A nanobody against aspartate 1-decarboxylase

A lysine on one strand of aspartate 1-decarboxylase offered a positive charge to the starting nanobody, in a site that also took in a helix and a stretch of loop and strand near the enzyme's C-terminus. None of these binders was made or tested, so every structure and binding effect here is a prediction.

Target sequence: MLRIQLKSKIHRATVTDSNIHYEGSITIPEDLMEAADIWNGEKVLVTSVTSGNRLETYVIPAPRGSGQIIVNGAAAHLINQGQIVTIMAFGLSDQPITPKRLLMNERNEIVNTTVV

Starting nanobody: QVQLVESGGGSVQAGGSLRLSCAASGNASSLNLMGWFRQGPGKEREGVASIIREYDIAYYTDSVKGRFTISQDNAKNTIYLQMNSLKPEDTAMYFCAGTSSHEFGPHEAETMEYWGRGTQVTVSS

The two are predicted to dock like this:
């Protein structure tokens, strides 16, 4: 039986910008996507620690090392610049997934790489 | 047990370049983060650059960004610091540091488990 399981988690990232008029997406730096095992176009759940809002969208890349986390489109009404978010991706498997978990500081630098 | 040994320090004129190396030995493959810190005369030790080894992700302090490049050779358990466009204020003892912890501050000395003895960098005007 296939189960939907957490595959990737970027915890406590800071939204650096938001663009209401751009196509709906979340922009994430390529280096962070690779560390979290998230592909361009992958579906993610974004939850805001700051506002309590949550949304589903897909990922597009920002340049490596940019530290940019940008909420685009209508989602920017719910989650916007300055908010602290958790970004999660899920996978389907009949085996337990060991997820990639990253904790961010306020500069969107990785400060914890523990898989728990 | 890990040992860290720095090399490549020396004296250079302002605008010059130096490359530091830090070789890790012992259980060096356990290090998750390695980096460079520096201490100038009468100053506190400060972070310079660090690298998360598994992901090859580098972080820099603002004062060196664009001038310094950290890199690694995982086969040799060695990190490097390429220092370009050197300034007199870069004069310091440079220390290699590392931790096997998965929790760290990339520029925070208190999160480092292992330290080298340091290599002197002197930049004259």
């Amino acid at each position: 039986m296939l189960r939907i399981q957490l595959k990737s988690k970027i915890h406590r990232a800071t939204v650096t910008d938001s663009n209401i008029h751009y196509e709906g997406s979340i922009t994430i730096p390529e280096d962070l996507m690779e560390a979290a095992d998230i592909w361009n176009g992958e579906k993610v759940l974004v939850t805001s620690v700051t506002s309590g809002n949550r949304l589903e969208t897909y990922v597009i890349p920002a340049p490596r090392g940019s530290g940019q986390i940008i909420v685009n489109g209508a989602a920017a009404h719910l989650i916007n610049q300055g908010q602290i978010v958790t970004i999660m991706a899920f996978g389907l498997s009949d085996q337990p997934i060991t997820p990639k978990r990253l904790l961010m500081n306020e500069r969107n630098e990785i400060v914890n790489t523990t898989v728990v | 047990q890990v040992q860290l040994v720095e090399s490549g320090g020396g004296s250079v004129q302002a605008g010059g370049s130096l490359r530091l190396s830090c070789a890790a030995s012992g259980n060096a493959s356990s290090l998750n983060l390695m980096g460079w810190f520096r201490q100038g005369p009468g100053k506190e030790r400060e972070g310079v650059a660090s690298i998360i080894r598994e992901y090859d992700i580098a972080y820099y302090t603002d004062s060196v960004k664009g001038r310094f490049t950290i890199s690694q050779d995982n086969a040799k358990n060695t990190i490097y610091l390429q220092m370009n466009s050197l300034k007199p204020e870069d004069t310091a003892m440079y220390f290699c540091a590392g931790t096997s912890s998965h929790e760290f501050g990339p520029h925070e000395a208190e999160t480092m488990e292992y330290w080298g003895r340091g290599t002197q960098v002197t930049v004259s005007s």

Numbering runs sequentially along each chain rather than by an antibody scheme, and residues belong to the binder unless assigned to the target.

That lysine, target Lys100, formed a salt bridge with Glu54 in the CDR2 loop, which also lay against the target through Ile52, Tyr55, Ile57 and Tyr59. In CDR3, His102 and Phe104 made backbone-to-backbone hydrogen bonds with target Thr113 and Val111, while Glu103 hydrogen-bonded to target Asn112. Each variant was built on the reference, the best design so far, and compared with it.

The first variant put aspartate in place of Glu54, the lysine's partner, and isoleucine in place of both Tyr59 and Pro106. Tyr59 had rested on target Glu109 and hydrogen-bonded to the backbone of target Ile110, while Pro106 only grazed that stretch. The variant was predicted to bind far worse, and no reliable binding pose emerged. Aspartate may have been too short for the salt bridge, and isoleucine lacks tyrosine's hydroxyl, but these effects could not be separated.

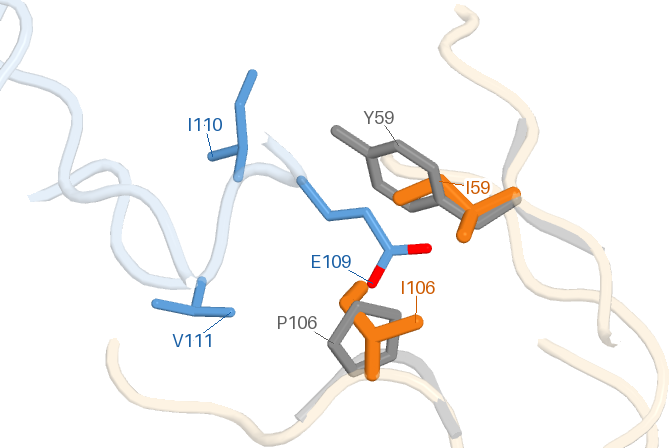
Isoleucine in place of Pro106 and Tyr59 near target Glu109, Ile110 and Val111, with old side chains gray, new ones orange and target residues blue. In every panel, a dashed line is a polar contact in that particular model; the text counts only contacts that most of the models share.

Next came arginine in place of Ile52, glutamine in place of Tyr55, leucine in place of Ile57 and phenylalanine in place of Tyr59. On the target, Ile52 had touched Ile110, Tyr55 had covered Ala35 and Thr113, and Ile57 had leaned on Asp31. The set was expected to reduce affinity sharply, and its contacts could not be assigned. Putting a charge against the nonpolar target Ile110 was one plausible cost.

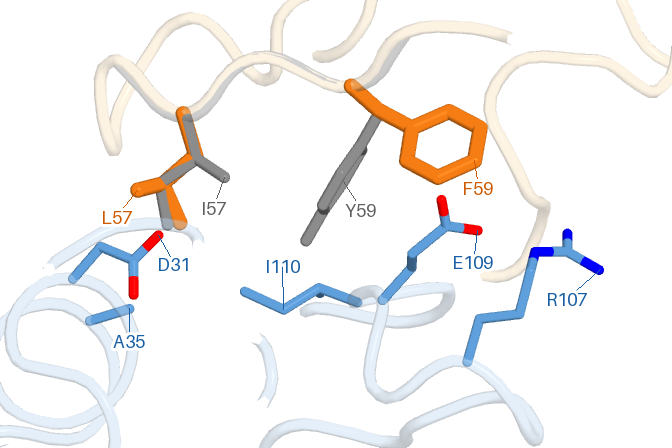
Phenylalanine in place of Tyr59 and leucine in place of Ile57, with target Asp31, Glu109 and Ile110.

Phenylalanine in place of Tyr55 removed just the hydroxyl from the ring over target Ala35 and Thr113. This variant was predicted to bind better and became the reference. The new ring still lay on target Ala35, though no longer on Thr113. An alanine's methyl group offers a hydroxyl no partner, so a wholly nonpolar ring probably suited this spot.

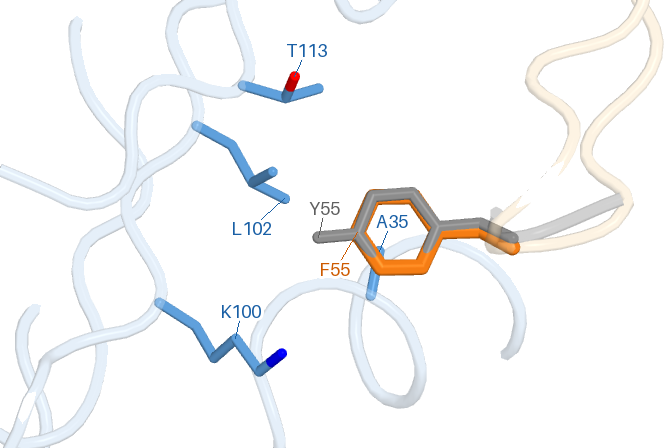
Phenylalanine in place of Tyr55, among target Ala35, Lys100, Leu102 and Thr113.

A CDR3 variant carried glutamate in place of His102 and Thr111, tyrosine in place of Gly105 and serine in place of Pro106. His102 had bonded to target Thr113 and touched target Thr114, Pro106 had met target Glu109, and the others had no lasting contact. Predicted binding was much worse, with no dependable pose. Losing the histidine, or reshaping the loop by removing glycine and proline, could have disturbed the backbone pairing.

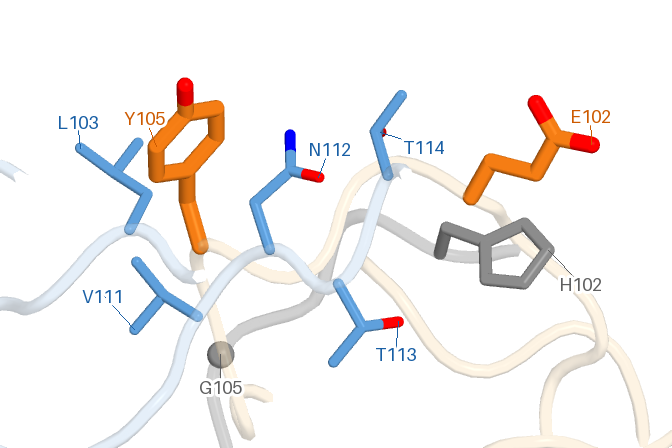
Glutamate in place of His102 and tyrosine in place of Gly105, beside target Leu103 and Val111 through Thr114.

Another variant combined leucine in place of Ile52 and Phe104, valine in place of Ile57 and arginine in place of Tyr59. All had touched the target, with Phe104 lying against its Val111. The combination was predicted to bind far worse and could not be placed with confidence. Even swaps among nonpolar residues alter shape and may have loosened the packing, although the arginine could equally have been responsible.

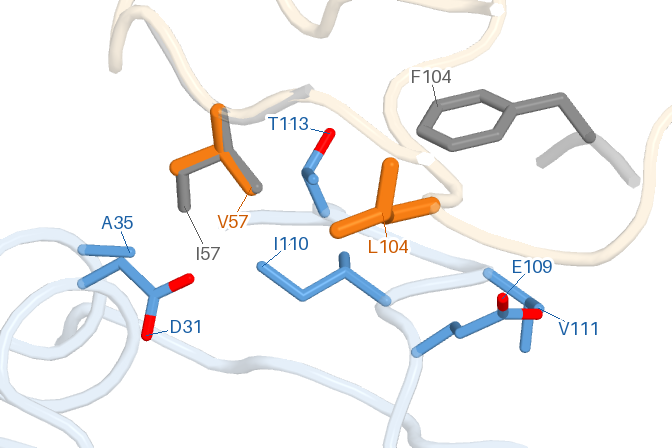
Valine in place of Ile57 and leucine in place of Phe104, with target Asp31, Ala35, Val111 and Thr113.

Isoleucine in place of Phe55 was then joined by lysine in place of Tyr59 and His107, and glutamine in place of Glu103. The aromatic rings had rested on target Ala35 and Glu109, whereas Glu103 and His107 only brushed the surface. These mutations were expected to reduce affinity greatly. No trustworthy pose remained, perhaps because both broad rings were gone.

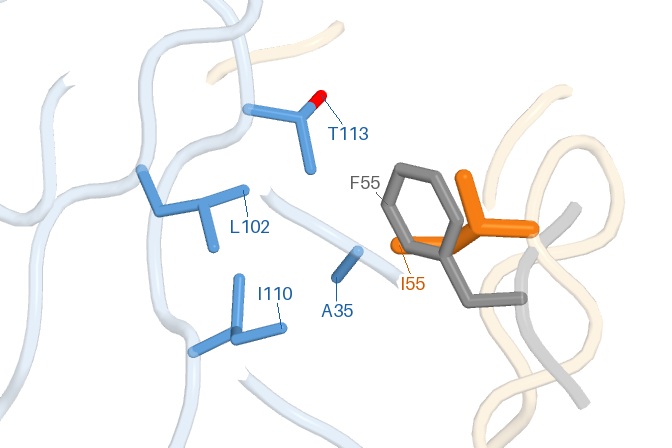
Isoleucine in place of Phe55, near target Ala35, Leu102, Ile110 and Thr113.

Tryptophan in place of His102, the hydrogen-bonding partner of target Thr113, was tried alone. It was predicted to bind far worse, leaving the pose unresolved. Here the loss could be traced to one position. The bulkier ring probably could not reproduce histidine's hydrogen bond while keeping the two backbones paired.

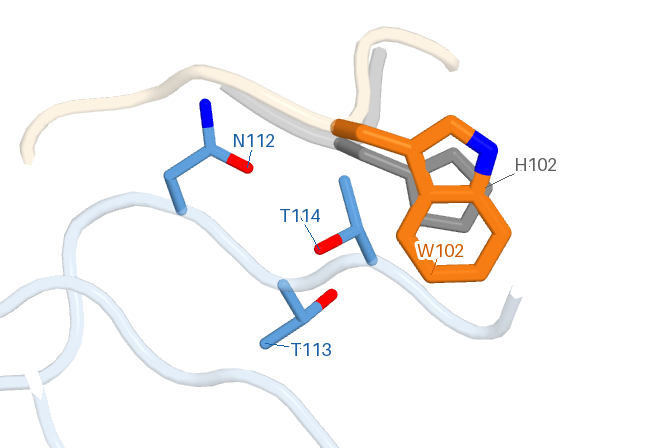
Tryptophan in place of His102, beside target Asn112, Thr113 and Thr114.

In CDR2, isoleucine went in place of Glu54, leucine in place of Phe55 and asparagine in place of Tyr59, changing the partners of target Lys100, Ala35 and Glu109. Expected affinity fell steeply, and the model gave no firm pose. Isoleucine cannot form a salt bridge, which likely added to any cost of removing the rings.

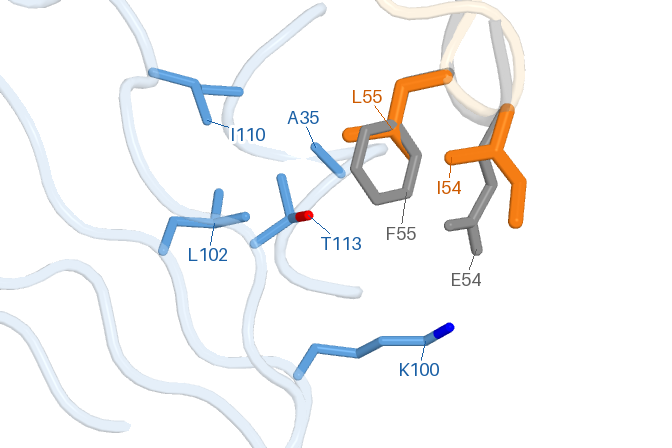
Leucine in place of Phe55 and isoleucine in place of Glu54, with target Ala35, Lys100 and Leu102.

Threonine in place of Ser100 added a methyl group to a residue with no persistent target contact. Predicted binding was about the same, and the reference was kept. Threonine did not engage the target either, which may explain the indifference.

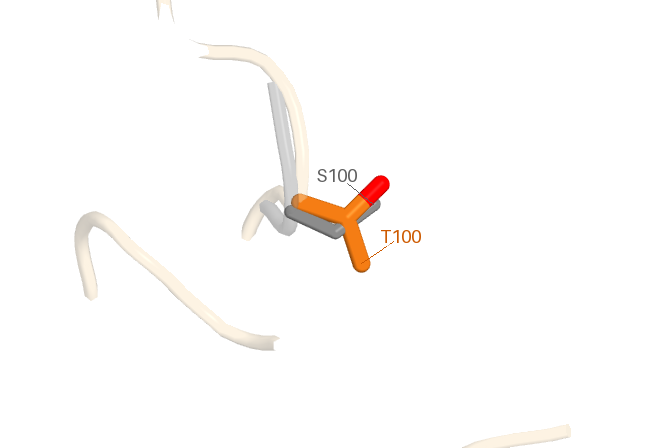
Threonine in place of Ser100, with no target residue near enough to draw.

The following variant had leucine in place of Phe55 and Ile57, and alanine in place of Pro106, residues that had met target Ala35, Asp31 and Glu109 respectively. It was predicted to bind much worse, and its placement was uncertain. All the replacements were nonpolar, suggesting that side-chain shape or loop stiffness mattered beyond hydrophobicity.

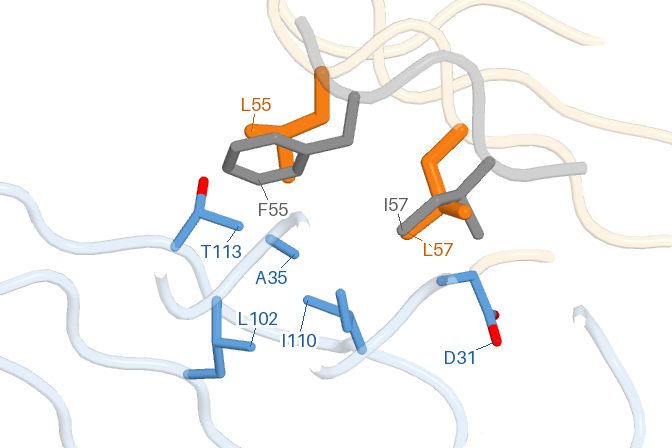
Leucine in place of Ile57 and Phe55, near target Asp31, Ala35 and Leu102.

Alanine in place of Ile52, valine in place of Tyr59 and leucine in place of Pro106 altered the residues around target Glu109 and Ile110. Together they were expected to reduce affinity substantially, and no credible pose was found. The smaller side chains at 52 and 59 may have left this target loop poorly covered.

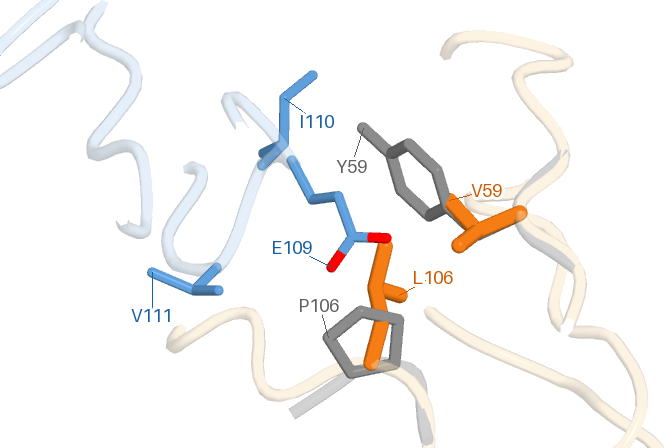
Valine in place of Tyr59 and leucine in place of Pro106, with target Glu109, Ile110 and Val111.

Then came asparagine in place of Asp56, arginine in place of Glu103 and serine in place of Glu110. Glu103 had grazed target Val111 and Asn112, and the others had no regular contact. The variant was predicted to bind better, and all three mutations entered the reference. Arg103 only brushed target Leu103, Val111 and Asn112, while Asn56 and Ser110 stayed unengaged. Elsewhere, Phe55 reached target Thr113, Pro106 shifted from target Glu109 to Val111, and Lys65 no longer sat near the like charge of target Arg107. Shedding negative charge may have helped at a site containing acidic residues, but no single mutation could be credited.

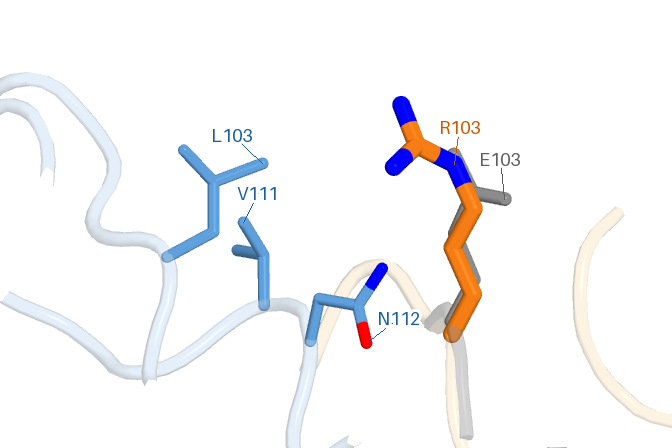
Arginine in place of Glu103, beside target Leu103, Val111 and Asn112.

On this background, arginine went in place of Phe55 and Tyr59, valine in place of Ile57 and lysine in place of the lightly touching Arg103. The CDR2 residues had covered target Asp31, Ala35, Glu109 and Thr113. Predicted binding was far worse, with no settled pose. Flexible, charged arginines were probably poor substitutes for flat rings.

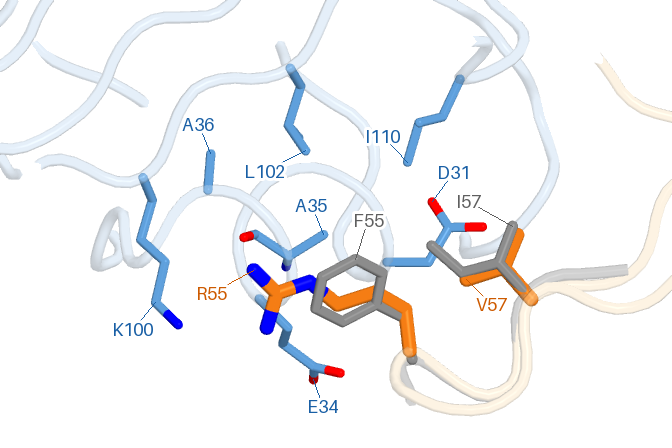
Arginine in place of Phe55 and valine in place of Ile57, with target Asp31, Glu34, Ala35 and Lys100.

Arginine in place of Tyr59 was also combined with threonine in place of His102, asparagine in place of Arg103 and tryptophan in place of Phe104. The old residues had lined target Glu109 through Thr113. This set was expected to reduce affinity markedly and yielded no reliable contacts. Resizing both residues that paired with the target strand could have displaced their backbone, though Tyr59 was lost as well.

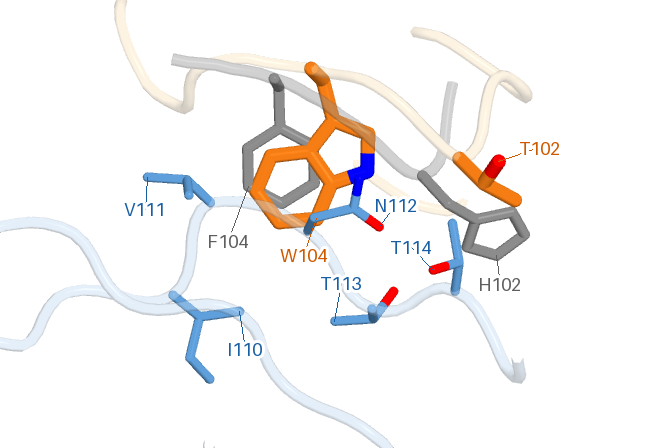
Tryptophan in place of Phe104 and threonine in place of His102, along target Ile110 through Thr114.

Another variant brought isoleucine in place of Arg53, valine in place of Thr99, threonine in place of Ser100 and proline in place of Ala109, none of which had consistently touched the target. The mutations were expected to enhance affinity and were carried into the reference. The new residues made no lasting contacts either, but His102 gained a hydrogen bond to the backbone of target Thr113, and His107 settled against target Glu109. Proline and beta-branched residues restrict backbone motion, so they may have steadied the loops. Thr100 alone had earlier been neutral, pointing to the other mutations or the combination.

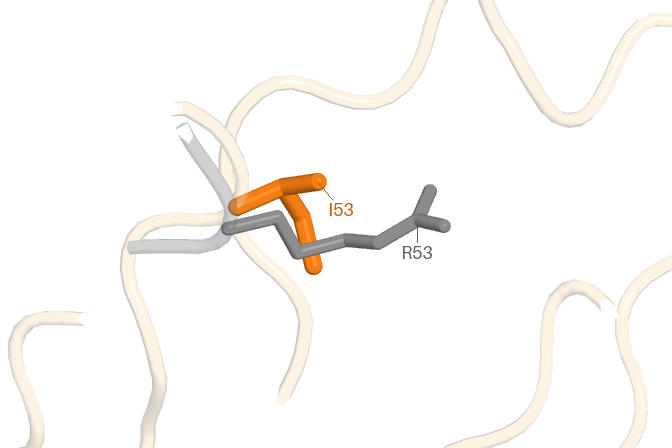
Isoleucine in place of Arg53, with no target residue close enough to show.

Glutamine in place of Glu54 came with isoleucine in place of Arg103 and tyrosine in place of Pro106. Glu54 had paired with target Lys100, Arg103 had skimmed the target strand, and Pro106 had rested on target Val111. The variant was predicted to bind far worse, with no convincing pose. Neutralizing the glutamate and exchanging proline for a bulky ring were both plausible causes.

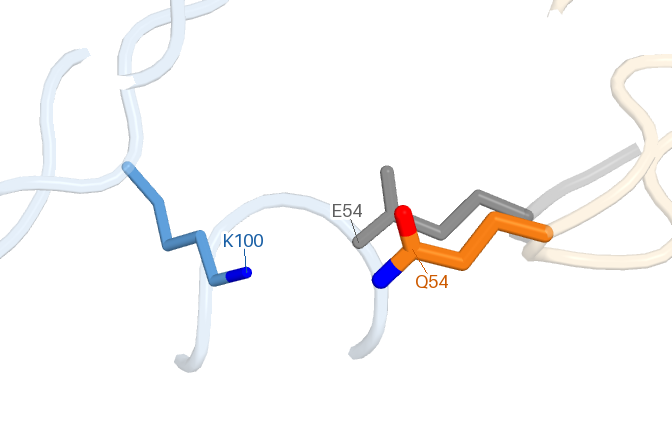
Glutamine in place of Glu54, with target Lys100.

The best design overall therefore carried Ile53, Phe55, Asn56, Val99, Thr100, Arg103, Pro109 and Ser110. It was predicted to bind far better than the starting nanobody, with a confidently modelled interface.

Final sequence: QVQLVESGGGSVQAGGSLRLSCAASGNASSLNLMGWFRQGPGKEREGVASIIIEFNIAYYTDSVKGRFTISQDNAKNTIYLQMNSLKPEDTAMYFCAGVTSHRFGPHEPSTMEYWGRGTQVTVSS

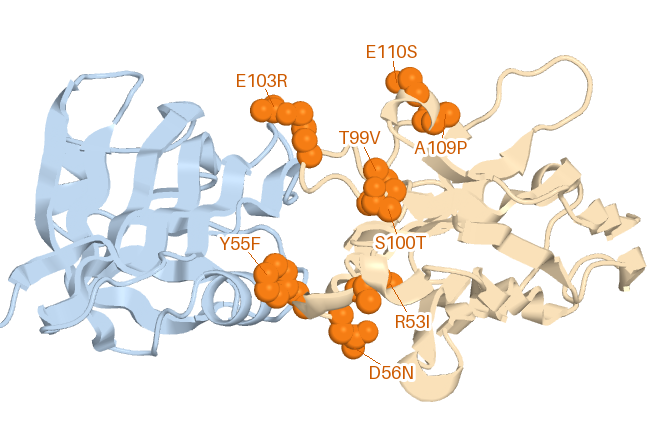
The final complex, with the target pale blue, the binder pale orange and side chains that differ from the start as orange spheres.

For this target, the predictions favored a CDR3 whose backbone paired with the strand at target Val111 and Thr113, using a hydrogen-bonding histidine at 102 and phenylalanine at 104. Pro106 added packing on target Val111, His107 bonded to target Glu109, and framework Asp62 formed a salt bridge with target Arg107. In CDR2, they favored glutamate at 54 for target Lys100, a nonpolar aromatic ring at 55 over target Ala35, isoleucines at 52 and 57 against target Ile110 and Asp31, and tyrosine at 59 to reach the target backbone.

The clearest thing to avoid was tryptophan at 102. The predictions also disfavored every variant that replaced Glu54, Tyr59, Phe104, Pro106 or the isoleucines at 52 and 57, or that removed the ring at 55, although those mutations always came in groups. Apart from dropping the hydroxyl at 55, predicted gains came from keeping the main contacts and changing the residues around them, in sets that removed acidic side chains or may have stiffened the loops.